The target was the DUF5659 domain-containing protein from Lactococcus, possibly a single domain of it.

Target sequence: MENLKDKMYFCYSNKQKDFLNQKGIASLFSARHAKTNKLFYVFYQSEELGQALTEFTEKKAEFFKNN

Starting minibinder: QLTIRFTVRTEDPVEVAIRLLVRGIRLFIRLVRRLRGEEEEEEEEEQDNLYVEMEDDNTLIVTPPEGGITLTIILTVTGNTVTITLTIN

Folding the sequences together gives this model.
């Protein structure tokens, strides 16, 4: 049995959201967290999403390394 | 309180259930706004100014921006069977 939590990725970074959109991965919906009032985007936790997130982390690390 | 149970024939019944949930949430918000006499704008709903949090691994709590009504959604998936329980408070 799979949980709802396991299939939803909560993205609070507009930069990461924009990167995912450029990869052709659209969010399911956006909302604000009830306790923090912060805007977030929910993505379906697919294998494609996982690969894109890893790439984002690697590119972020390279950027800071070179600056 | 409403419980909906159905079986899907896809490789990923959780994805189907989540996508249906997203559409249901948006329709619920539009209905609330119509009952309050507000104008409807589909492009405004892309940013969805609603409040969401997870109470547990399978439970979402949805509150429209004007407040007053809270929708609790419990979503469980066993095999290809999806169970959705809706509670309005």
């Amino acid at each position: 049995m799979e949980n709802l939590k396991d299939k939803m990725y909560f993205c609070y970074s507009n930069k990461q959201k924009d990167f995912l959109n450029q990869k052709g991965i659209a969010s399911l919906f956006s909302a604000r967290h009830a306790k923090t009032n912060k805007l977030f985007y929910v993505f379906y936790q697919s294998e494609e999403l996982g690969q894109a997130l890893t790439e984002f982390t690697e590119k972020k690390a390279e950027f800071f390394k070179n600056n | 309180q409403l419980t909906i149970r159905f079986t899907v024939r896809t490789e990923d019944p959780v994805e189907v259930a989540i996508r249906l949930l997203v559409r249901g949430i948006r329709l619920f918000i539009r209905l609330v706004r119509r009952l309050r006499g507000e104008e409807e704008e589909e492009e405004e709903e892309e940013q969805d100014n609603l409040y969401v949090e997870m109470e547990d691994d399978n439970t979402l709590i949805v509150t429209p921006p004007e407040g007053g009504i809270t929708l609790t959604i419990i979503l469980t998936v066993t095999g290809n069977t999806v169970t959705i329980t809706l509670t309005i408070n």

All structures and effects on binding described here were computed, and none was tested experimentally.

## Step 1: helix 1 and beyond

Following E15I, R19T, D57E and T78F in the binder, the modelled complex showed essentially unchanged binding. Helix 1 positions 15 and 19 let go of target Y44 and L28. E57 lost the salt bridge to target K5 but kept its backbone hydrogen bonds to L4 and K5. New packing, including F78 against target M1, may have compensated. The starting design remained the parent.

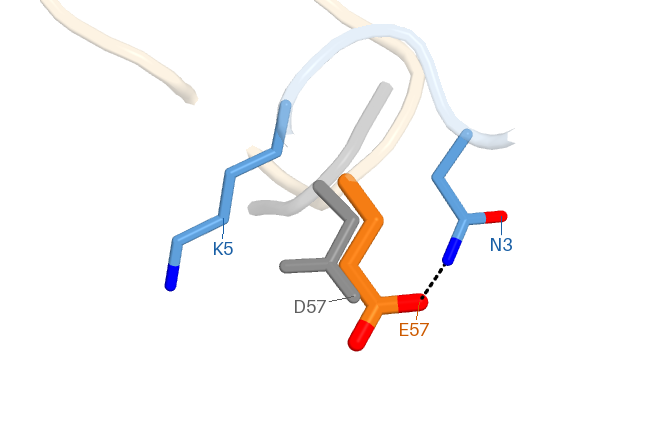
D57E beside target N3 and K5, with the old side chain gray, the new one orange and target residues blue. Here and below, any dashes link polar atoms that lie close in one sampled model; the text goes by what most predictions agree on, which may be fewer bonds.

## Step 2: loops, helix 2 and strand 2

Predicted affinity for the D12T, D48G, L50Q and M54F variant stayed about the same. T12 lost a hydrogen bond to target Y44, while G48 and Q50 each made one to target S30. On strand 2, F54 kept methionine's contacts with target L4, K5 and F10 and added M8, suggesting room for a phenyl ring. Nothing was carried forward.

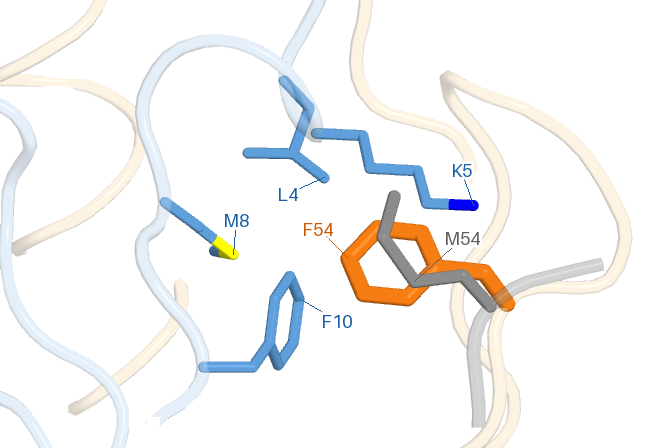
M54F with target L4, K5, M8 and F10.

## Step 3: positions 48, 60 and 77

With D48R, L60D and V77I, the target was expected to be held more weakly, and the set was dropped. No reliable pose emerged. Strand 3 residue L60 had rested against target L4 and M8, so a carboxylate in that greasy environment was the likeliest culprit, though it was not tested alone.

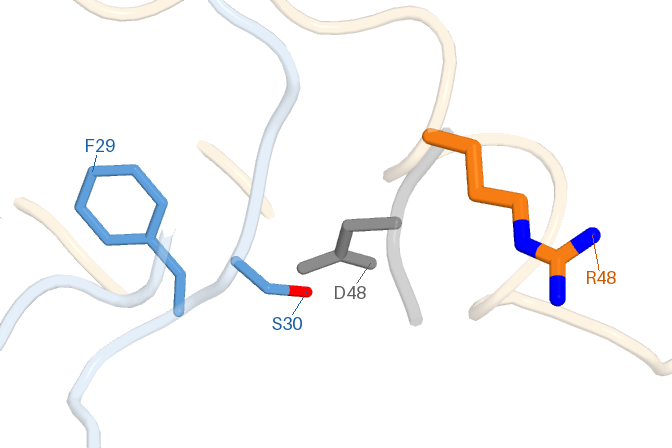
D48R overlaid on the parent's pose, near target F29 and S30.

## Step 4: around strands 2 and 3

Following L50F, Y51L, E53M and L60I, predicted binding was much as before, and the parent stood. L51 and M53 took over their predecessors' packing on target R32, A34 and K35. F50 left target A31, I60 left L4 and M8, and binder D57 lost its backbone hydrogen bonds, all apparently at little net cost.

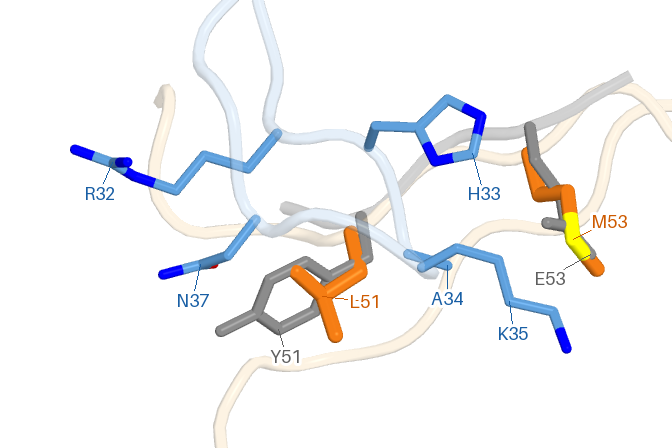
Y51L and E53M along target R32, H33, A34, K35 and N37.

## Step 5: helix 2 and the next loop

Predicted affinity for the D48R and L50Y variant went up, and it became the parent. In helix 2, D48 had only grazed the target, whereas arginine's long side chain lay against target L39. Y50 gave up packing on target A31 but kept the backbone pairing with R32. Binder Y51 gained a hydrogen bond to target N37, and binder I25 and V52 settled onto target F29. The credit could not be divided between the substitutions.

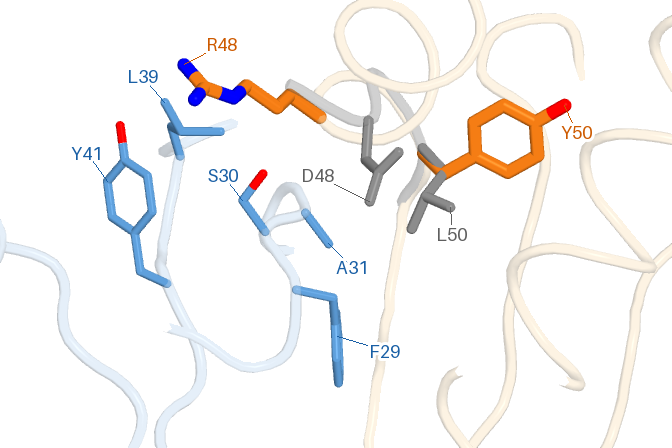
D48R and L50Y near target F29, S30, A31, L39 and Y41.

## Step 6: two prolines

Were V22P and Y51P adopted, the target would be held more weakly, by prediction. The complex could not be modelled with confidence, and both were discarded. V22 had packed against target L28 and F29, and Y51 against R32 and A34. Proline lacks an amide hydrogen and restricts the backbone, so it probably disturbed helix 1, strand 2 or both.

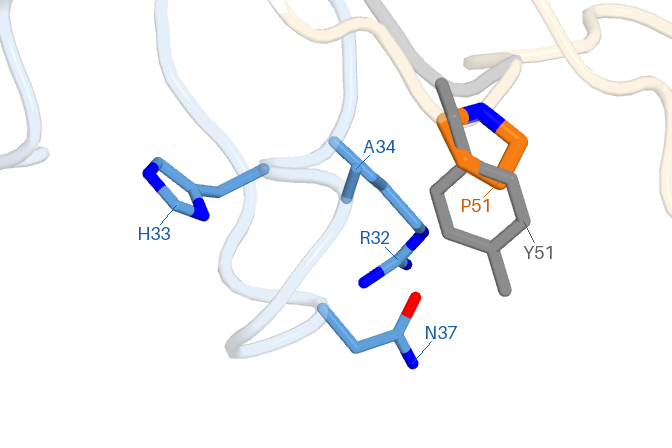
Y51P beside target R32, H33, A34 and N37.

## Step 7: positions 24, 47 and 74

Following G24S, Q47I and I74T, the complex showed improved predicted binding, and all three were kept. Helix 2 residue Q47 had only brushed the target, but isoleucine packed against target F29, a natural partner for an aliphatic side chain. Binder V77 also gained packing and a backbone hydrogen bond with target M1. S24 and T74 made no lasting contact, though they may have helped indirectly.

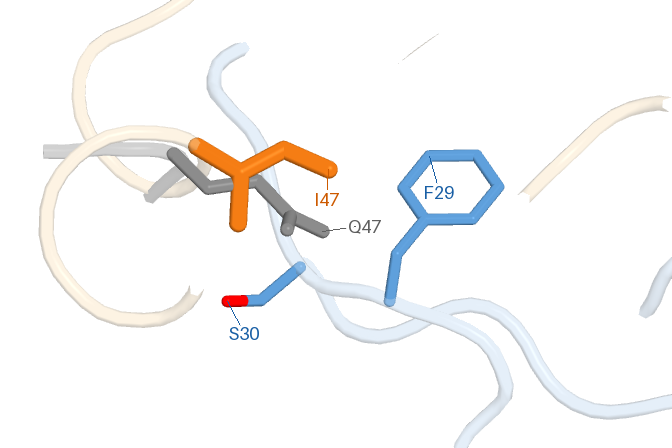
Q47I next to target F29 and S30.

## Step 8: flanking Y51 and V52

Predicted affinity for the Y50V and E53S variant fell sharply, so the parent was retained. V50 still paired with the backbone of target R32, and S53, like the glutamate, only skimmed target A34. Binder V52 lost target F29, while binder L60 gained target L4. These small shifts did not explain so large a drop.

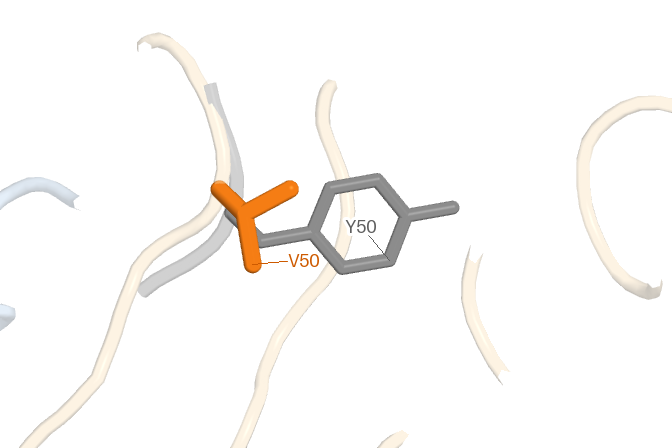
Y50V, with no target residue close enough to be drawn.

## Step 9: helix 2 and strand 2

With R48D, Y51D, E53D and M54P, the target was expected to be held far more weakly, and none was kept. There was no credible pose. Y51 had covered target R32 and A34, and M54 had lain against target L4, K5, M8 and F10. Aspartate and proline both favor strands poorly, so the substitutions plausibly cost both this packing and the shape of strand 2.

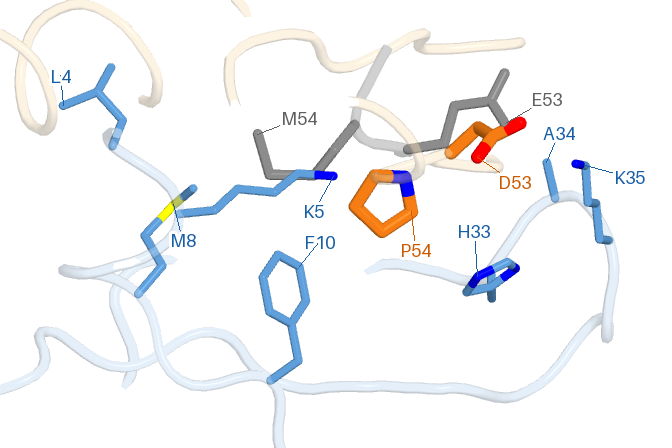
M54P and E53D with target L4, K5, M8, F10, H33, A34 and K35.

## Step 10: helix 1 and strand 4

Following I25A and V77F, modelled binding was impaired, and the pair was rejected. Alanine no longer reached target F29 from helix 1. On strand 4, F77 lay against target E2 and N3, forfeiting valine's packing and backbone bond with M1. Binder D12 and E15 also lost target Y44. Either substitution could have been responsible.

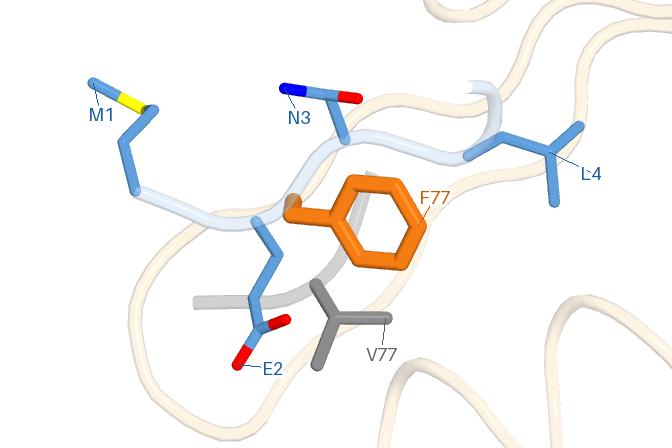
V77F beside target M1, E2, N3 and L4.

## Step 11: positions 47 and 75

Predicted affinity for the I47V and L75M variant went down, leaving the parent in place. V47 still touched target F29, but M75 lost leucine's contact with target L4, and binder V14 and V77 both released target M1. That pointed to a loosened grip on the target's N-terminus, although the shorter valine may also have mattered.

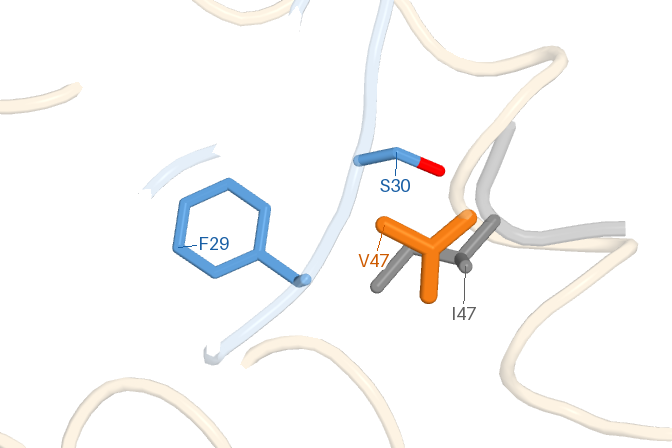
I47V near target F29 and S30.

## Step 12: away from the interface

With T3I, I29V, R36L and E39P, the target was predicted to be held more tightly, and this became the parent. These positions, in the binder's strand 1, helix 1 and a loop, had no steady target contact before or after. The contacts offered no explanation, and an effect on the binder's own fold was only a possibility.

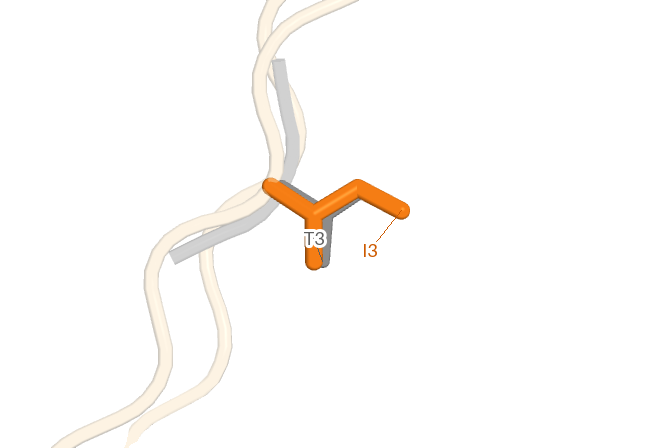
T3I, with no target residue near enough to be shown.

## Step 13: positions 48 and 57

Following R48D and D57L, computed binding was about unchanged, and neither was retained. D48 lost arginine's contact with target L39. In the loop, L57 packed against target N3 and K5 and preserved the backbone bonds to L4 and K5. As in step 1, those bonds survived a different side chain, and a negative charge here seemed dispensable.

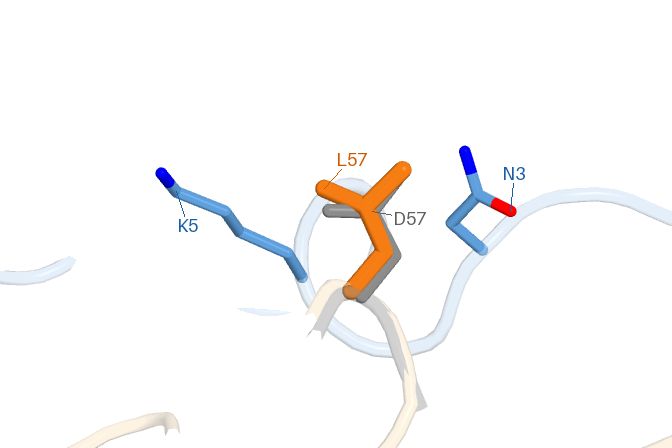
D57L with target N3 and K5.

## Step 14: positions 48 and 54

Predicted affinity for the R48D and M54W variant dropped steeply, and it was set aside. D48 hydrogen-bonded to target S30 and R32. W54 kept target K5, M8 and F10 but lost L4, as did binder L21, and the backbone bonds of binder D57 disappeared. Since R48D had been tolerated in step 13, suspicion fell on tryptophan, probably too bulky for a site that had accepted phenylalanine.

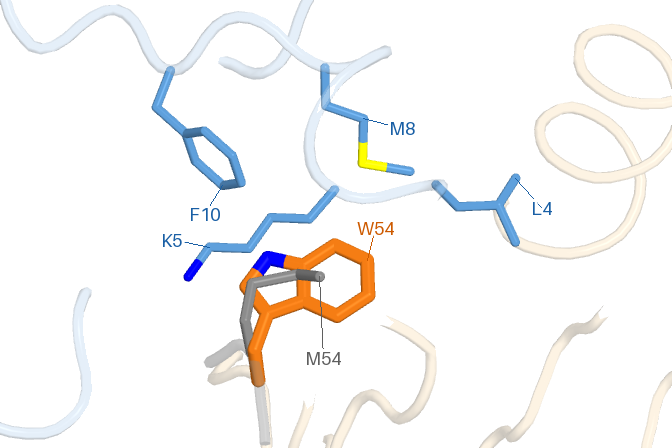
M54W among target L4, K5, M8 and F10.

## Step 15: strands 4 and 5

With L75I and T87I, the target was expected to be held more tightly, and both were carried forward. Yet I75 only grazed target L4, where leucine had packed, and I87 made no steady contact. Binder L21 gained target M8, but other packing on target L4, F29 and Y44 lapsed. The contacts did not account for the gain, which may have reflected isoleucine's preference for strands.

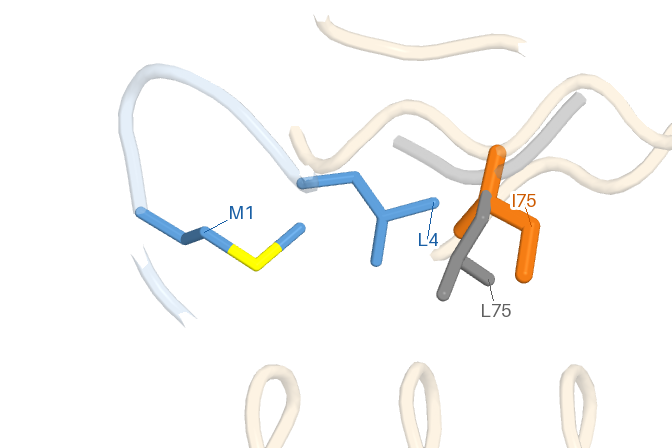
L75I near target M1 and L4.

## Step 16: positions 52, 58 and 77

Following V52W, N58L and V77Y, predicted binding was severely impaired, with no dependable pose, and the parent stayed. V52 had fitted against target F29, A31 and F40 while pairing with the R32 backbone, a site tryptophan probably overfilled. Leucine could not replace the side-chain hydrogen bond from N58 to the backbone of target L4. Y77 put a ring where valine had met target M1, echoing step 10.

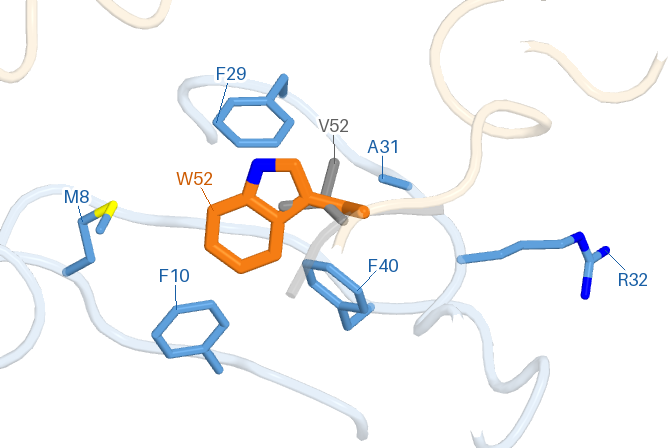
V52W with target M8, F10, F29, A31, R32 and F40.

## Step 17: strand 2 and the next loop

Predicted affinity for the V52I, M54I and D57Y variant went far down, and it was not kept. I52 added a backbone bond to target A34 but lost F40, and I54 lost target M8. Y57 lost packing on target K5 and the backbone bond to L4. The bulkier valine replacement and the shorter, branched methionine replacement may both have fitted this hydrophobic patch poorly.

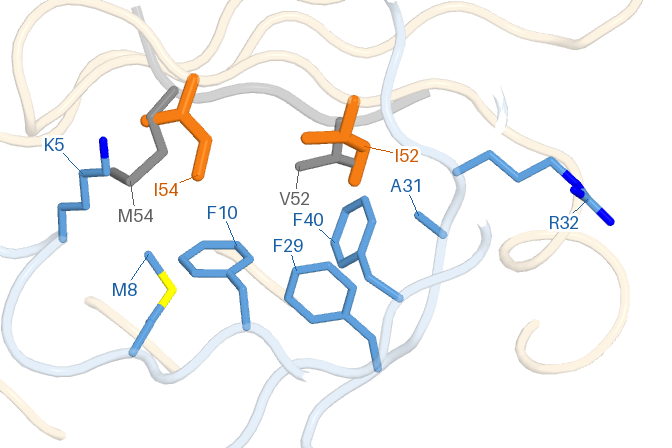
V52I and M54I with target K5, M8, F10, F29, A31, R32 and F40.

## Step 18: both helices and a loop

With L21M, V22F, R48N and D57E, the target was predicted to be held much more weakly. No trustworthy pose was found, and the set was dropped. D57E and the loss of R48 had each been tolerated before, which implicated helix 1. There L21 had packed against target L4 and M8, and phenylalanine at 22 may have crowded target L28 and F29.

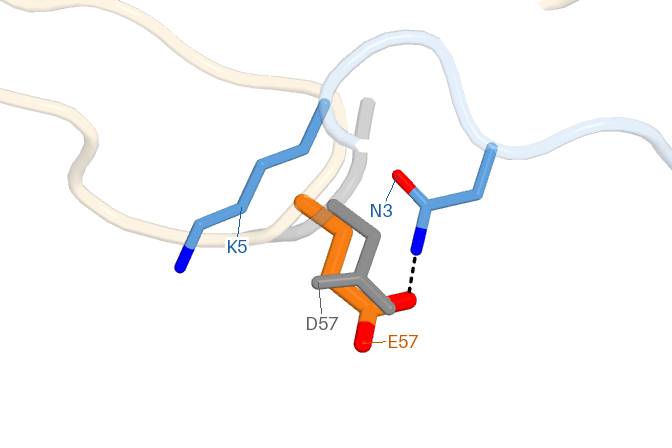
D57E next to target N3 and K5.

## Step 19: positions 8 and 49

Following V8E and N49D, the modelled complex showed about the same binding, and the parent was kept. Strand 1 position 8 stayed clear of the target. In helix 2, D49 formed a salt bridge with target R32, which asparagine had merely brushed. Competition from water may have limited its value.

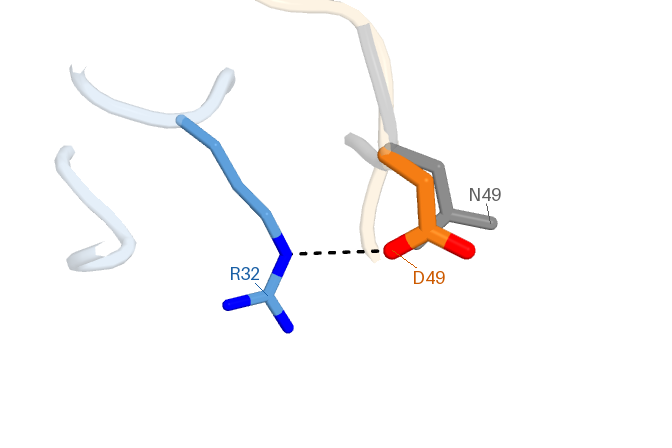
N49D beside target R32.

## The resulting design

The best design came from step 15 and combined the substitutions of steps 5, 7, 12 and 15. Its interface was modelled confidently, and its predicted binding was far better than that of the starting design.

Final sequence: QLIIRFTVRTEDPVEVAIRLLVRSIRLFVRLVRRLLGEPEEEEEEEIRNYYVEMEDDNTLIVTPPEGGITLTITITVTGNTVTITLIIN

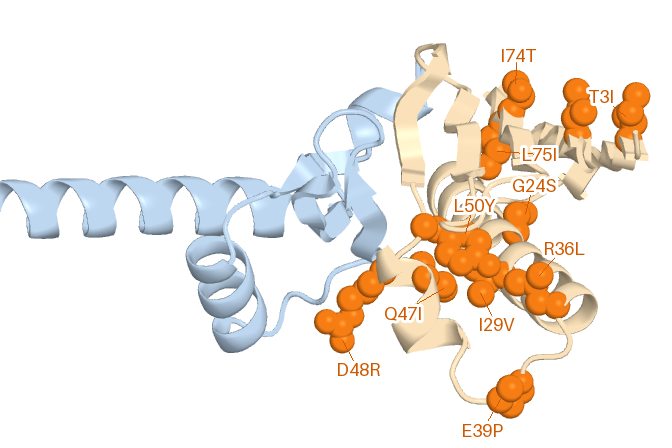
The final complex, with the target pale blue, the binder pale orange and side chains that differ from the start as orange spheres.

The predictions favored a binder that pairs with the target's backbone and covers the neighboring hydrophobic surface. Binder positions 50 and 52 paired with target R32, and 57 with target L4 and K5, supported by the N58 side chain. They favored compact valine at 52 against target F29, A31 and F40, and methionine or phenylalanine at 54 against target M8 and F10. Tyrosine served at 50 and at 51, where it reached target N37.

Around this core, they favored aliphatic binder residues: V14 and I18 at target Y44, L21 at target L4 and M8, I25 and I47 near target F29, and V77 at target M1. Charge at 48, 49 and 57 appeared to matter little.

What they disfavored, always in combination with other substitutions, was tryptophan at 52 or 54, isoleucine at both, aromatic rings at 22 or 77, aspartate at 60, valine at 50 with serine at 53, and proline within helix 1 or strand 2.